Engineer: A lysine on a target helix offers a positive charge beside an open strand edge. The target is an unannotated Actinomycetes protein, possibly a single domain of it, and its partner is a 71-residue minibinder.

Target: MVGTARVSREAIPLLRNSKSAAIVNTASVAAIDGIPNRAAYSASKGAVLTLTLAMATDHLSDGIRVNAVNPGTTDTPWVKRLLDQSDDAKTAKSALEARQPMGRLVTPSEIASTIIFLASPLQAAITGTAINVDGGLHSLRIPKK

Starting binder: MKKKIKLYDKKTGKPLVKEYDEDTSLEDIVVDLLNEYDGLTLVRHPGDDEVLFQIDPDEDNPNVPRIDEEE

How do they meet?

Analyst: Every structure and every effect on binding here comes from computation, with no experiment behind it. That lysine, K45, forms a salt bridge with binder D38. Binder strand residues L40, L42 and R44 pair their backbones with target T26, V24 and A22, while the binder helix lies against the target helix spanning P108 to I116. Each trial alters the template, the best design so far.

Engineer: What does L42R/E70P do?

Analyst: It is predicted to bind much more weakly. R42 keeps the pairing with target V24 and reaches A119 as well as I115, but the pose shifts. Position 70 has no steady contact either way. Charge may suit this nonpolar patch poorly.

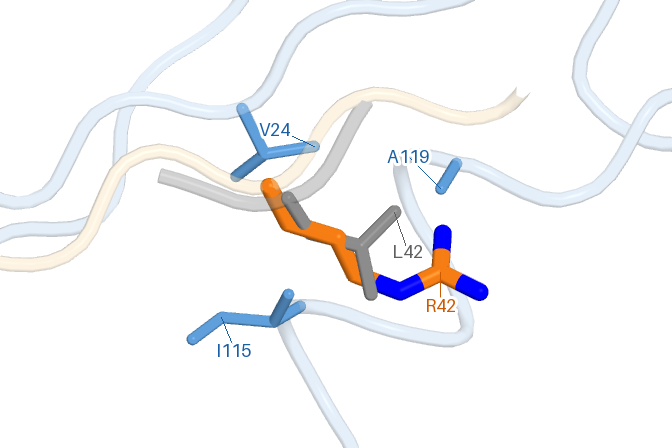
L42R near target V24, I115 and A119, with the old side chain gray, the new one orange and target residues blue. Here and below, any dashes link polar atoms that lie close in one sampled model; a bond that most other predictions lack is treated as absent in the text.

Engineer: And D38A/L40R?

Analyst: The modelled interface deteriorates sharply. The binder cannot be placed reliably, so its new contacts are unknown. Alanine cannot form the salt bridge to target K45, and arginine adds charge where the strand paired with target T26; either could matter.

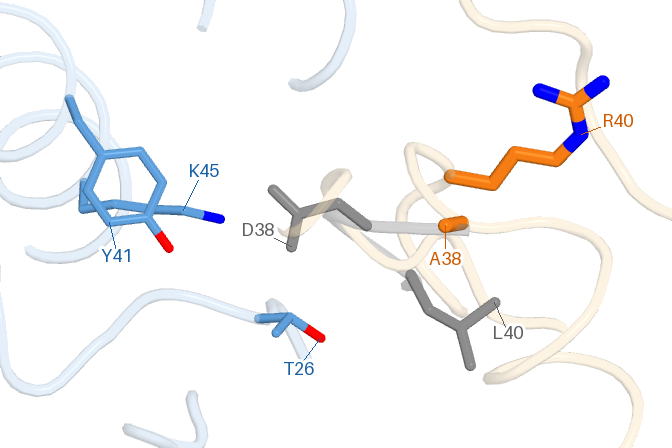
D38A/L40R near target T26, Y41 and K45.

Engineer: How about L40F/R44L/I67T?

Analyst: It is inferior by the score. Both strand positions keep their backbone bonds, and F40 adds contact with target I115, but T67 loses the isoleucine's contact with target L82. The pose shifts, so preserved pairing apparently doesn't ensure the same fit.

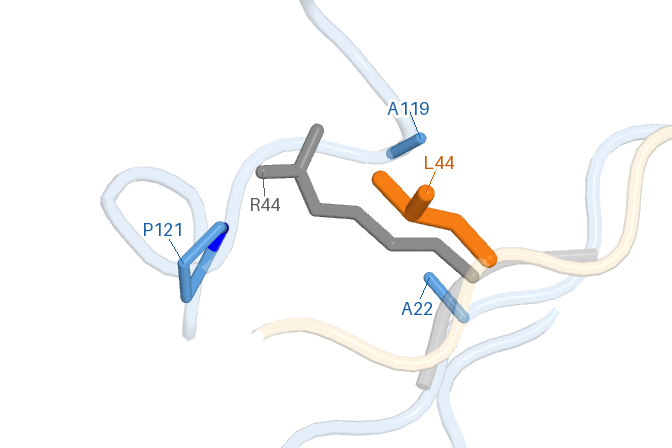
R44L near target A22, A119 and P121.

Engineer: What comes of K6P/E36I?

Analyst: The modelled interface improves, and this becomes the template. Neither position steadily touches the target, before or after. Elsewhere, the backbone of binder P62 gains a hydrogen bond to target R81, and binder T41 settles against target N25. Any effect seems indirect, and the contacts don't reveal its origin.

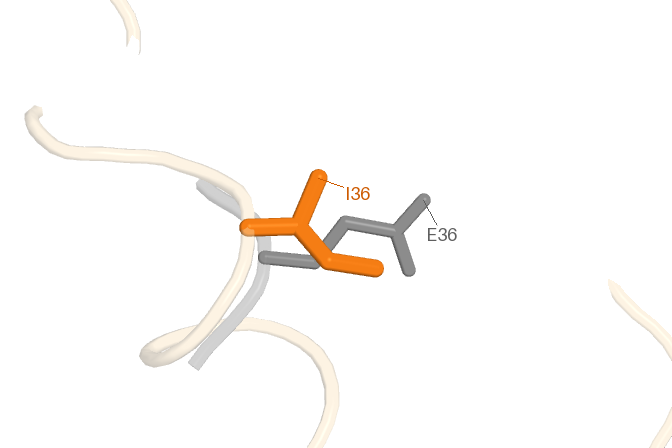
E36I, with no target residue close enough to draw.

Engineer: What about E27F/T41K/R44T?

Analyst: That is predicted to diminish binding greatly. F27 lies against target S109 and S113 but cannot hydrogen-bond to them as glutamate did. K41 bonds to target S8 instead of N25, and T44 no longer reaches target A119. These losses can't be separated.

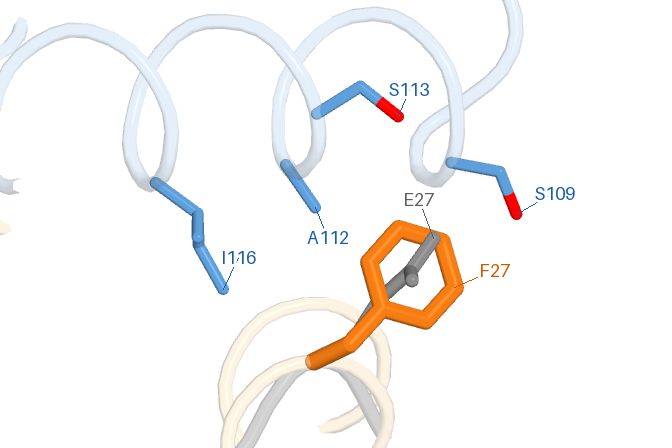
E27F near target S109, A112, S113 and I116.

Engineer: And N35H/L42F?

Analyst: It is predicted to bind more weakly. H35 retains the contacts with target P77 and P108, while F42 keeps target V24 and I115 and adds A119. Binder strand residue T41 and nearby P46 lose packing, perhaps because the larger ring disturbs how the strand sits.

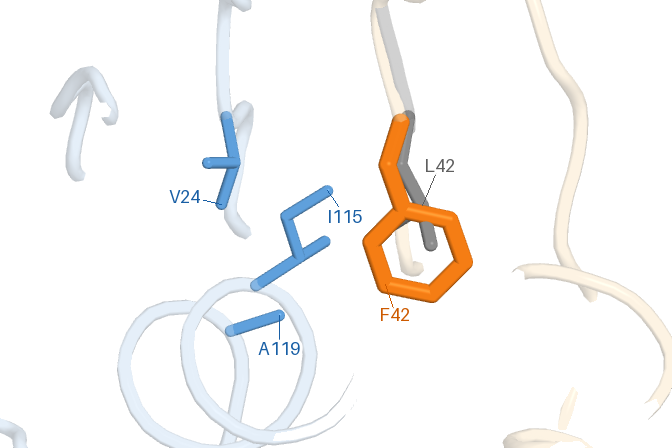
L42F near target V24, I115 and A119.

Engineer: How does L26K/L42F/R44K fare?

Analyst: By the score it is far inferior. The substituted positions keep their target partners, but the pose shifts and binder D38 loses its hold on target Y41. Lysine's charge beside the nonpolar target I116 could contribute, as could the ring at 42.

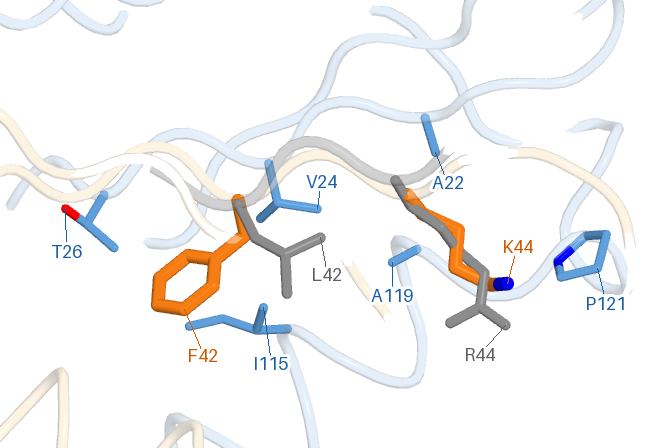
L42F/R44K near target A22, V24, I115 and A119.

Engineer: What happens with L26M/G39Q?

Analyst: The modelled interface deteriorates badly. M26 still meets target I116. Glycine only grazed target T26 and K45, whereas Q39 bonds to target T4, and its neighbour D38 loses packing against target Y41. The start of the strand may need glycine's small size or backbone freedom.

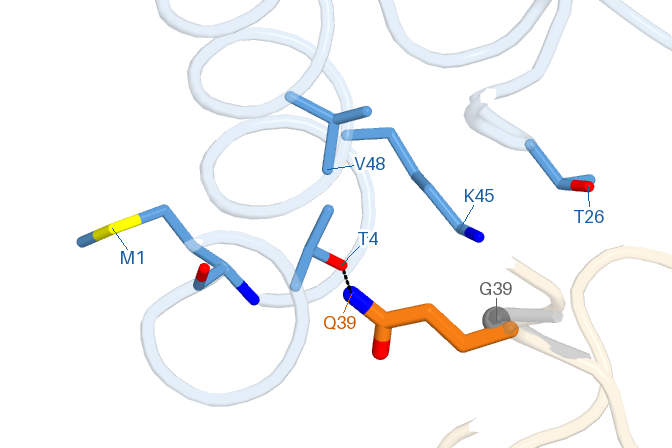
G39Q near target T4, T26 and K45.

Engineer: And K10N/V30L/D38W?

Analyst: This is predicted to diminish binding. W38 still bonds to target Y41 and now leans on P71, T74 and I111, but gives up the salt bridge. N10 leaves target T4, and L30 adds target I115. In the shifted pose, binder E59 takes over target K45 and binder L34 loses target I115. The new contacts apparently don't repay the rearrangement.

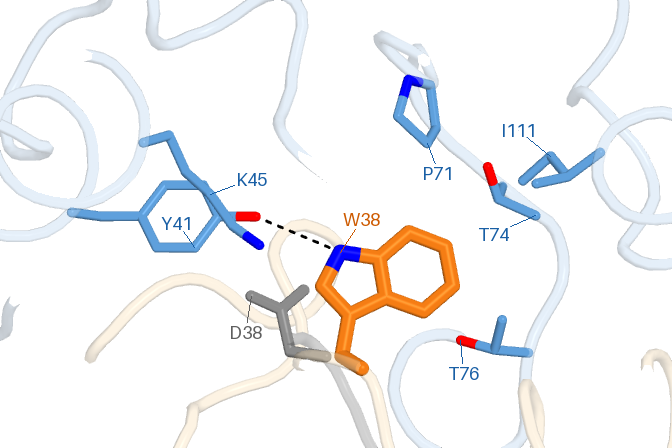
D38W near target Y41, K45, P71, T74 and I111.

Engineer: What does N35D/H45F give?

Analyst: Predicted binding is about unchanged, so the template stays. D35 keeps target P77 but loses P108. F45 exchanges a hydrogen bond to the target L14 backbone for packing on L14 and S18, while still touching L15. Gains and losses may cancel.

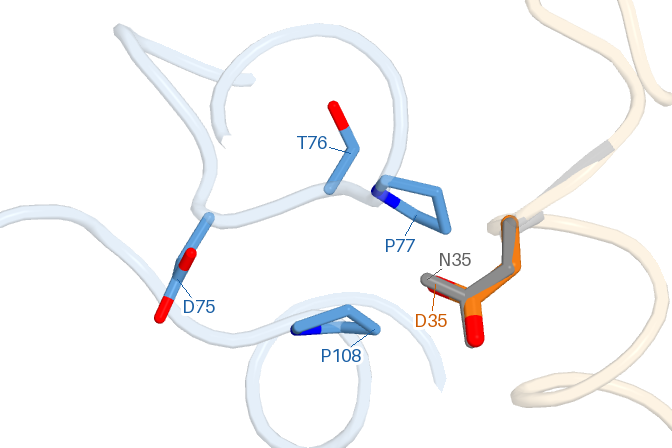
N35D near target P77 and P108.

Engineer: How about P15R/H45N/Q54I?

Analyst: It is predicted to bind more tightly, and all three substitutions enter the template. Local contacts don't explain why: R15 has no steady partner, N45 loses target L14 and L15, and I54 loses target V7. The backbone of binder V64 does gain a bond to target R38, but no single substitution can take the credit.

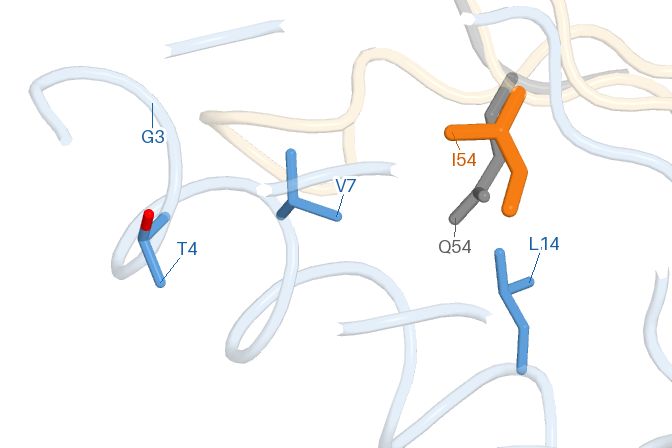
Q54I near target T4, V7 and L14.

Engineer: And V30Y/P65S?

Analyst: Binding is predicted to be much weaker. Y30 reaches target T26, I111 and I115, while binder L34 loses target A112 and I115. S65 gives up only glancing contacts. The bulky tyrosine plausibly crowds the leucine one helical turn away off its patch.

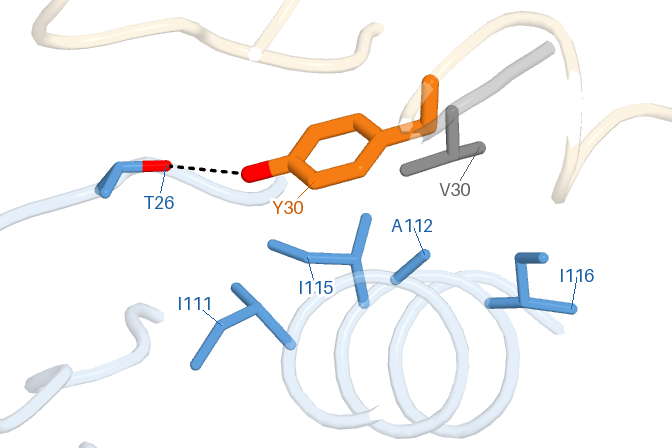
V30Y near target T26, I111, A112 and I115.

Engineer: What follows from N45V/E69R?

Analyst: It is roughly level by the score and isn't kept. V45 gains contact with target L15. R69 makes a backbone hydrogen bond to target R38 as binder V64 loses its own, which looks like an even exchange.

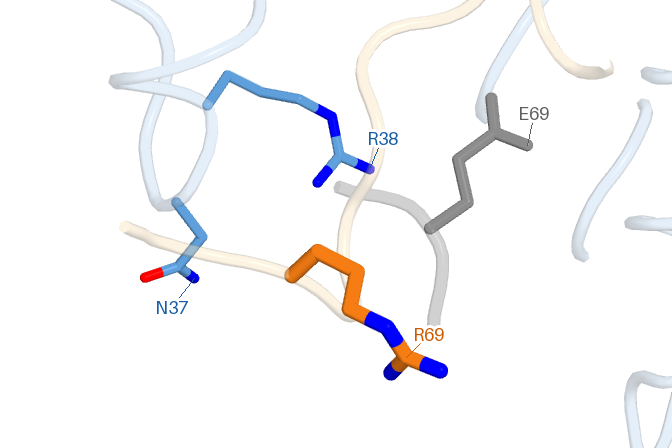
E69R near target N37 and R38, with the old binder laid onto the new pose.

Engineer: What about E27V/V43M/I67K?

Analyst: The modelled interface is about as good, and the template stands. V27 loses the bond to target S113 but keeps I116, the longer M43 extends beyond target I23 to S8 and A11, and position 67 has no steady partner either way. The pose shifts without evident net cost.

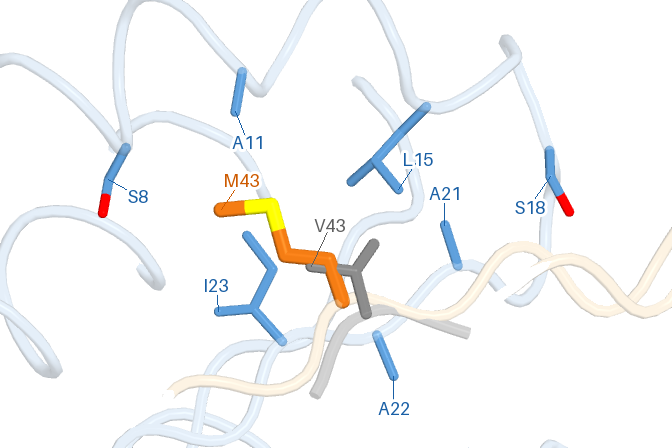
V43M near target S8, A11 and I23.

Engineer: And K11D/E27K/P65S?

Analyst: Predicted binding hardly moves, so nothing carries forward. D11 gains a backbone bond to target R6. K27 bonds to target S109 and S113, whose hydroxyls can partner either charge. S65 again lacks steady contacts, and its tolerance here points toward V30Y as the earlier problem.

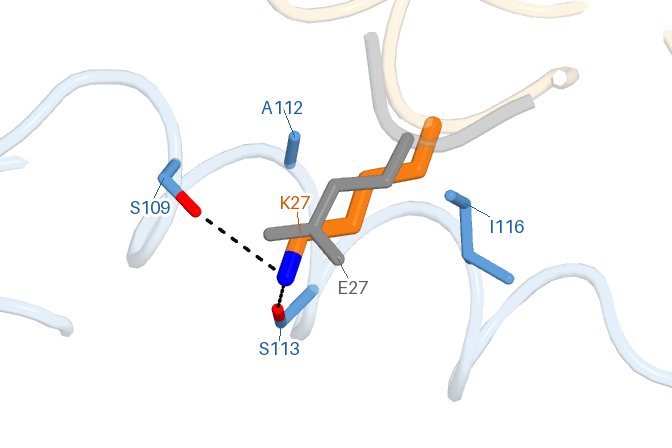
E27K near target S109, S113 and I116.

Engineer: How does P46N/G47D fare?

Analyst: It is predicted to boost binding and becomes the template. Proline only brushed target S20 and A21, and glycine had no steady contact. Now N46 pairs its backbone with target S20, bonds to the A119 backbone and touches P121, while D47 bonds to target S18 and the K19 backbone. Replacing proline frees a backbone NH, which may extend the strand pairing, though both substitutions could contribute.

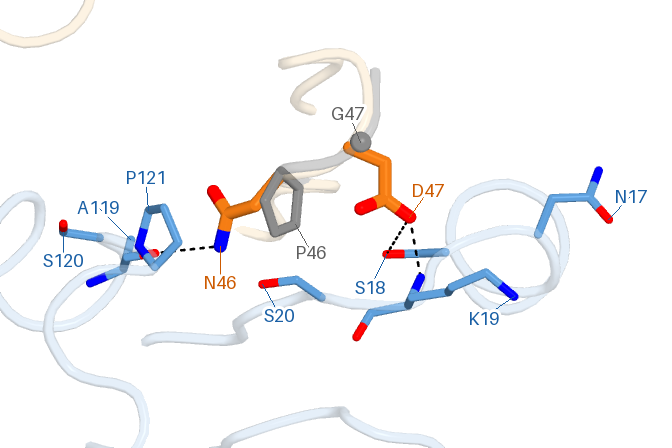
P46N/G47D near target S18, K19, S20, A119 and P121.

Engineer: What does D47Q/V64D/E71D do?

Analyst: By the score it makes little difference and isn't retained. Q47 still touches target S18 but loses the aspartate's hydrogen bonds, D64 leaves target L82, and D71 has no steady partner. Binder K10 gains a bond to target T4. This hints that the bonds at 47 are dispensable.

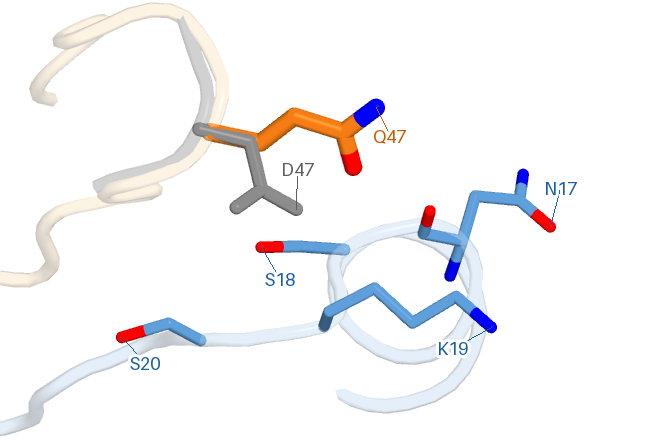
D47Q near target S18, K19 and S20.

Engineer: And Y8F/L42E?

Analyst: The modelled interface deteriorates. F8 moves from target V7 to R6 and E10. E42 keeps target V24 and I115, but binder L26 loses target I116. Despite some gains elsewhere, placing a carboxylate against isoleucine is probably costly.

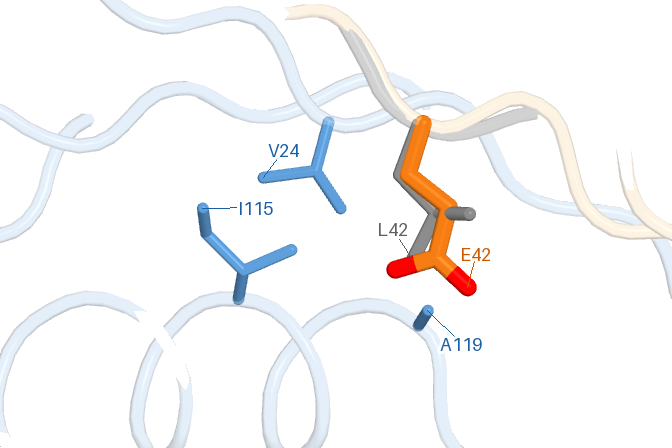
L42E near target V24, I115 and A119.

Engineer: What about E27K/N45D?

Analyst: It is predicted to bind about equally well, leaving the template unchanged. K27 again adds target S109 to its contacts with S113 and I116. D45 keeps the bond to target S18 and trades the L14 backbone bond for contact with L15. Both positions seem accommodating.

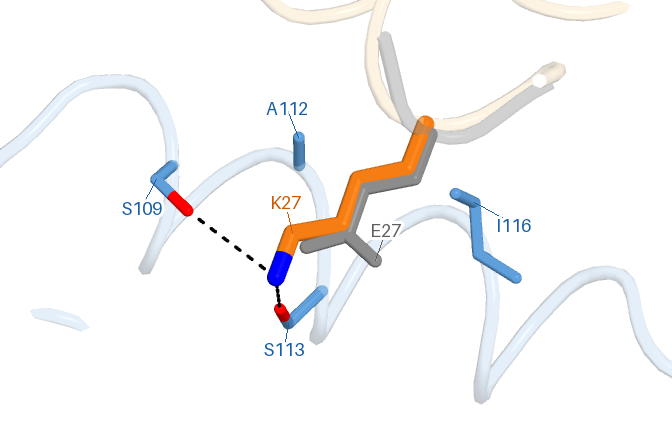
E27K beside target S109, A112, S113 and I116.

Engineer: Which design is best overall?

Analyst: The one carrying K6P/P15R/E36I/H45N/P46N/G47D/Q54I. It is predicted to bind far more tightly than the start, with a confidently modelled interface.

Final binder: MKKKIPLYDKKTGKRLVKEYDEDTSLEDIVVDLLNIYDGLTLVRNNDDDEVLFIIDPDEDNPNVPRIDEEE

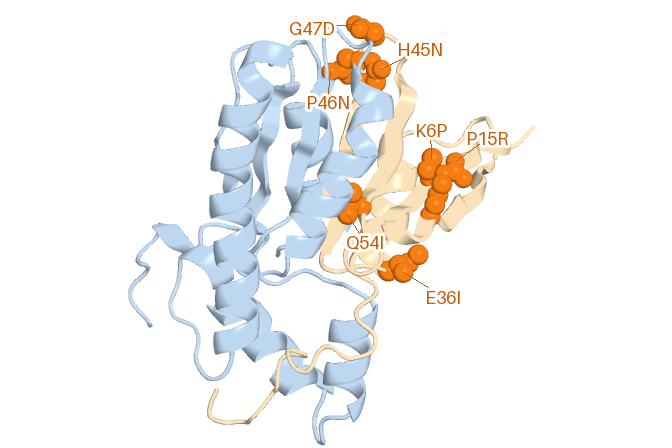
The final complex, with the target pale blue, the binder pale orange and side chains that differ from the start as orange spheres.

Engineer: So what does this target want from a binder?

Analyst: The predictions favor a strand whose positions 40, 42, 44 and 46 pair with target T26, V24, A22 and S20. They favor leucine at 42 against target I115, and hydrogen-bonding side chains at 46 and 47 for the target loop. Alongside, binder L26, V30, V31 and L34 supply modest aliphatic side chains to the target helix, and binder D38 supplies an acid for target K45 and Y41.

Binder positions 27 and 45 accept varied chemistry. The predictions disfavor designs with charge or an aromatic ring at 42, more bulk at 30, or replacements for L26, D38, G39, L40 or R44. Those substitutions always come with others, so each caution is an inference.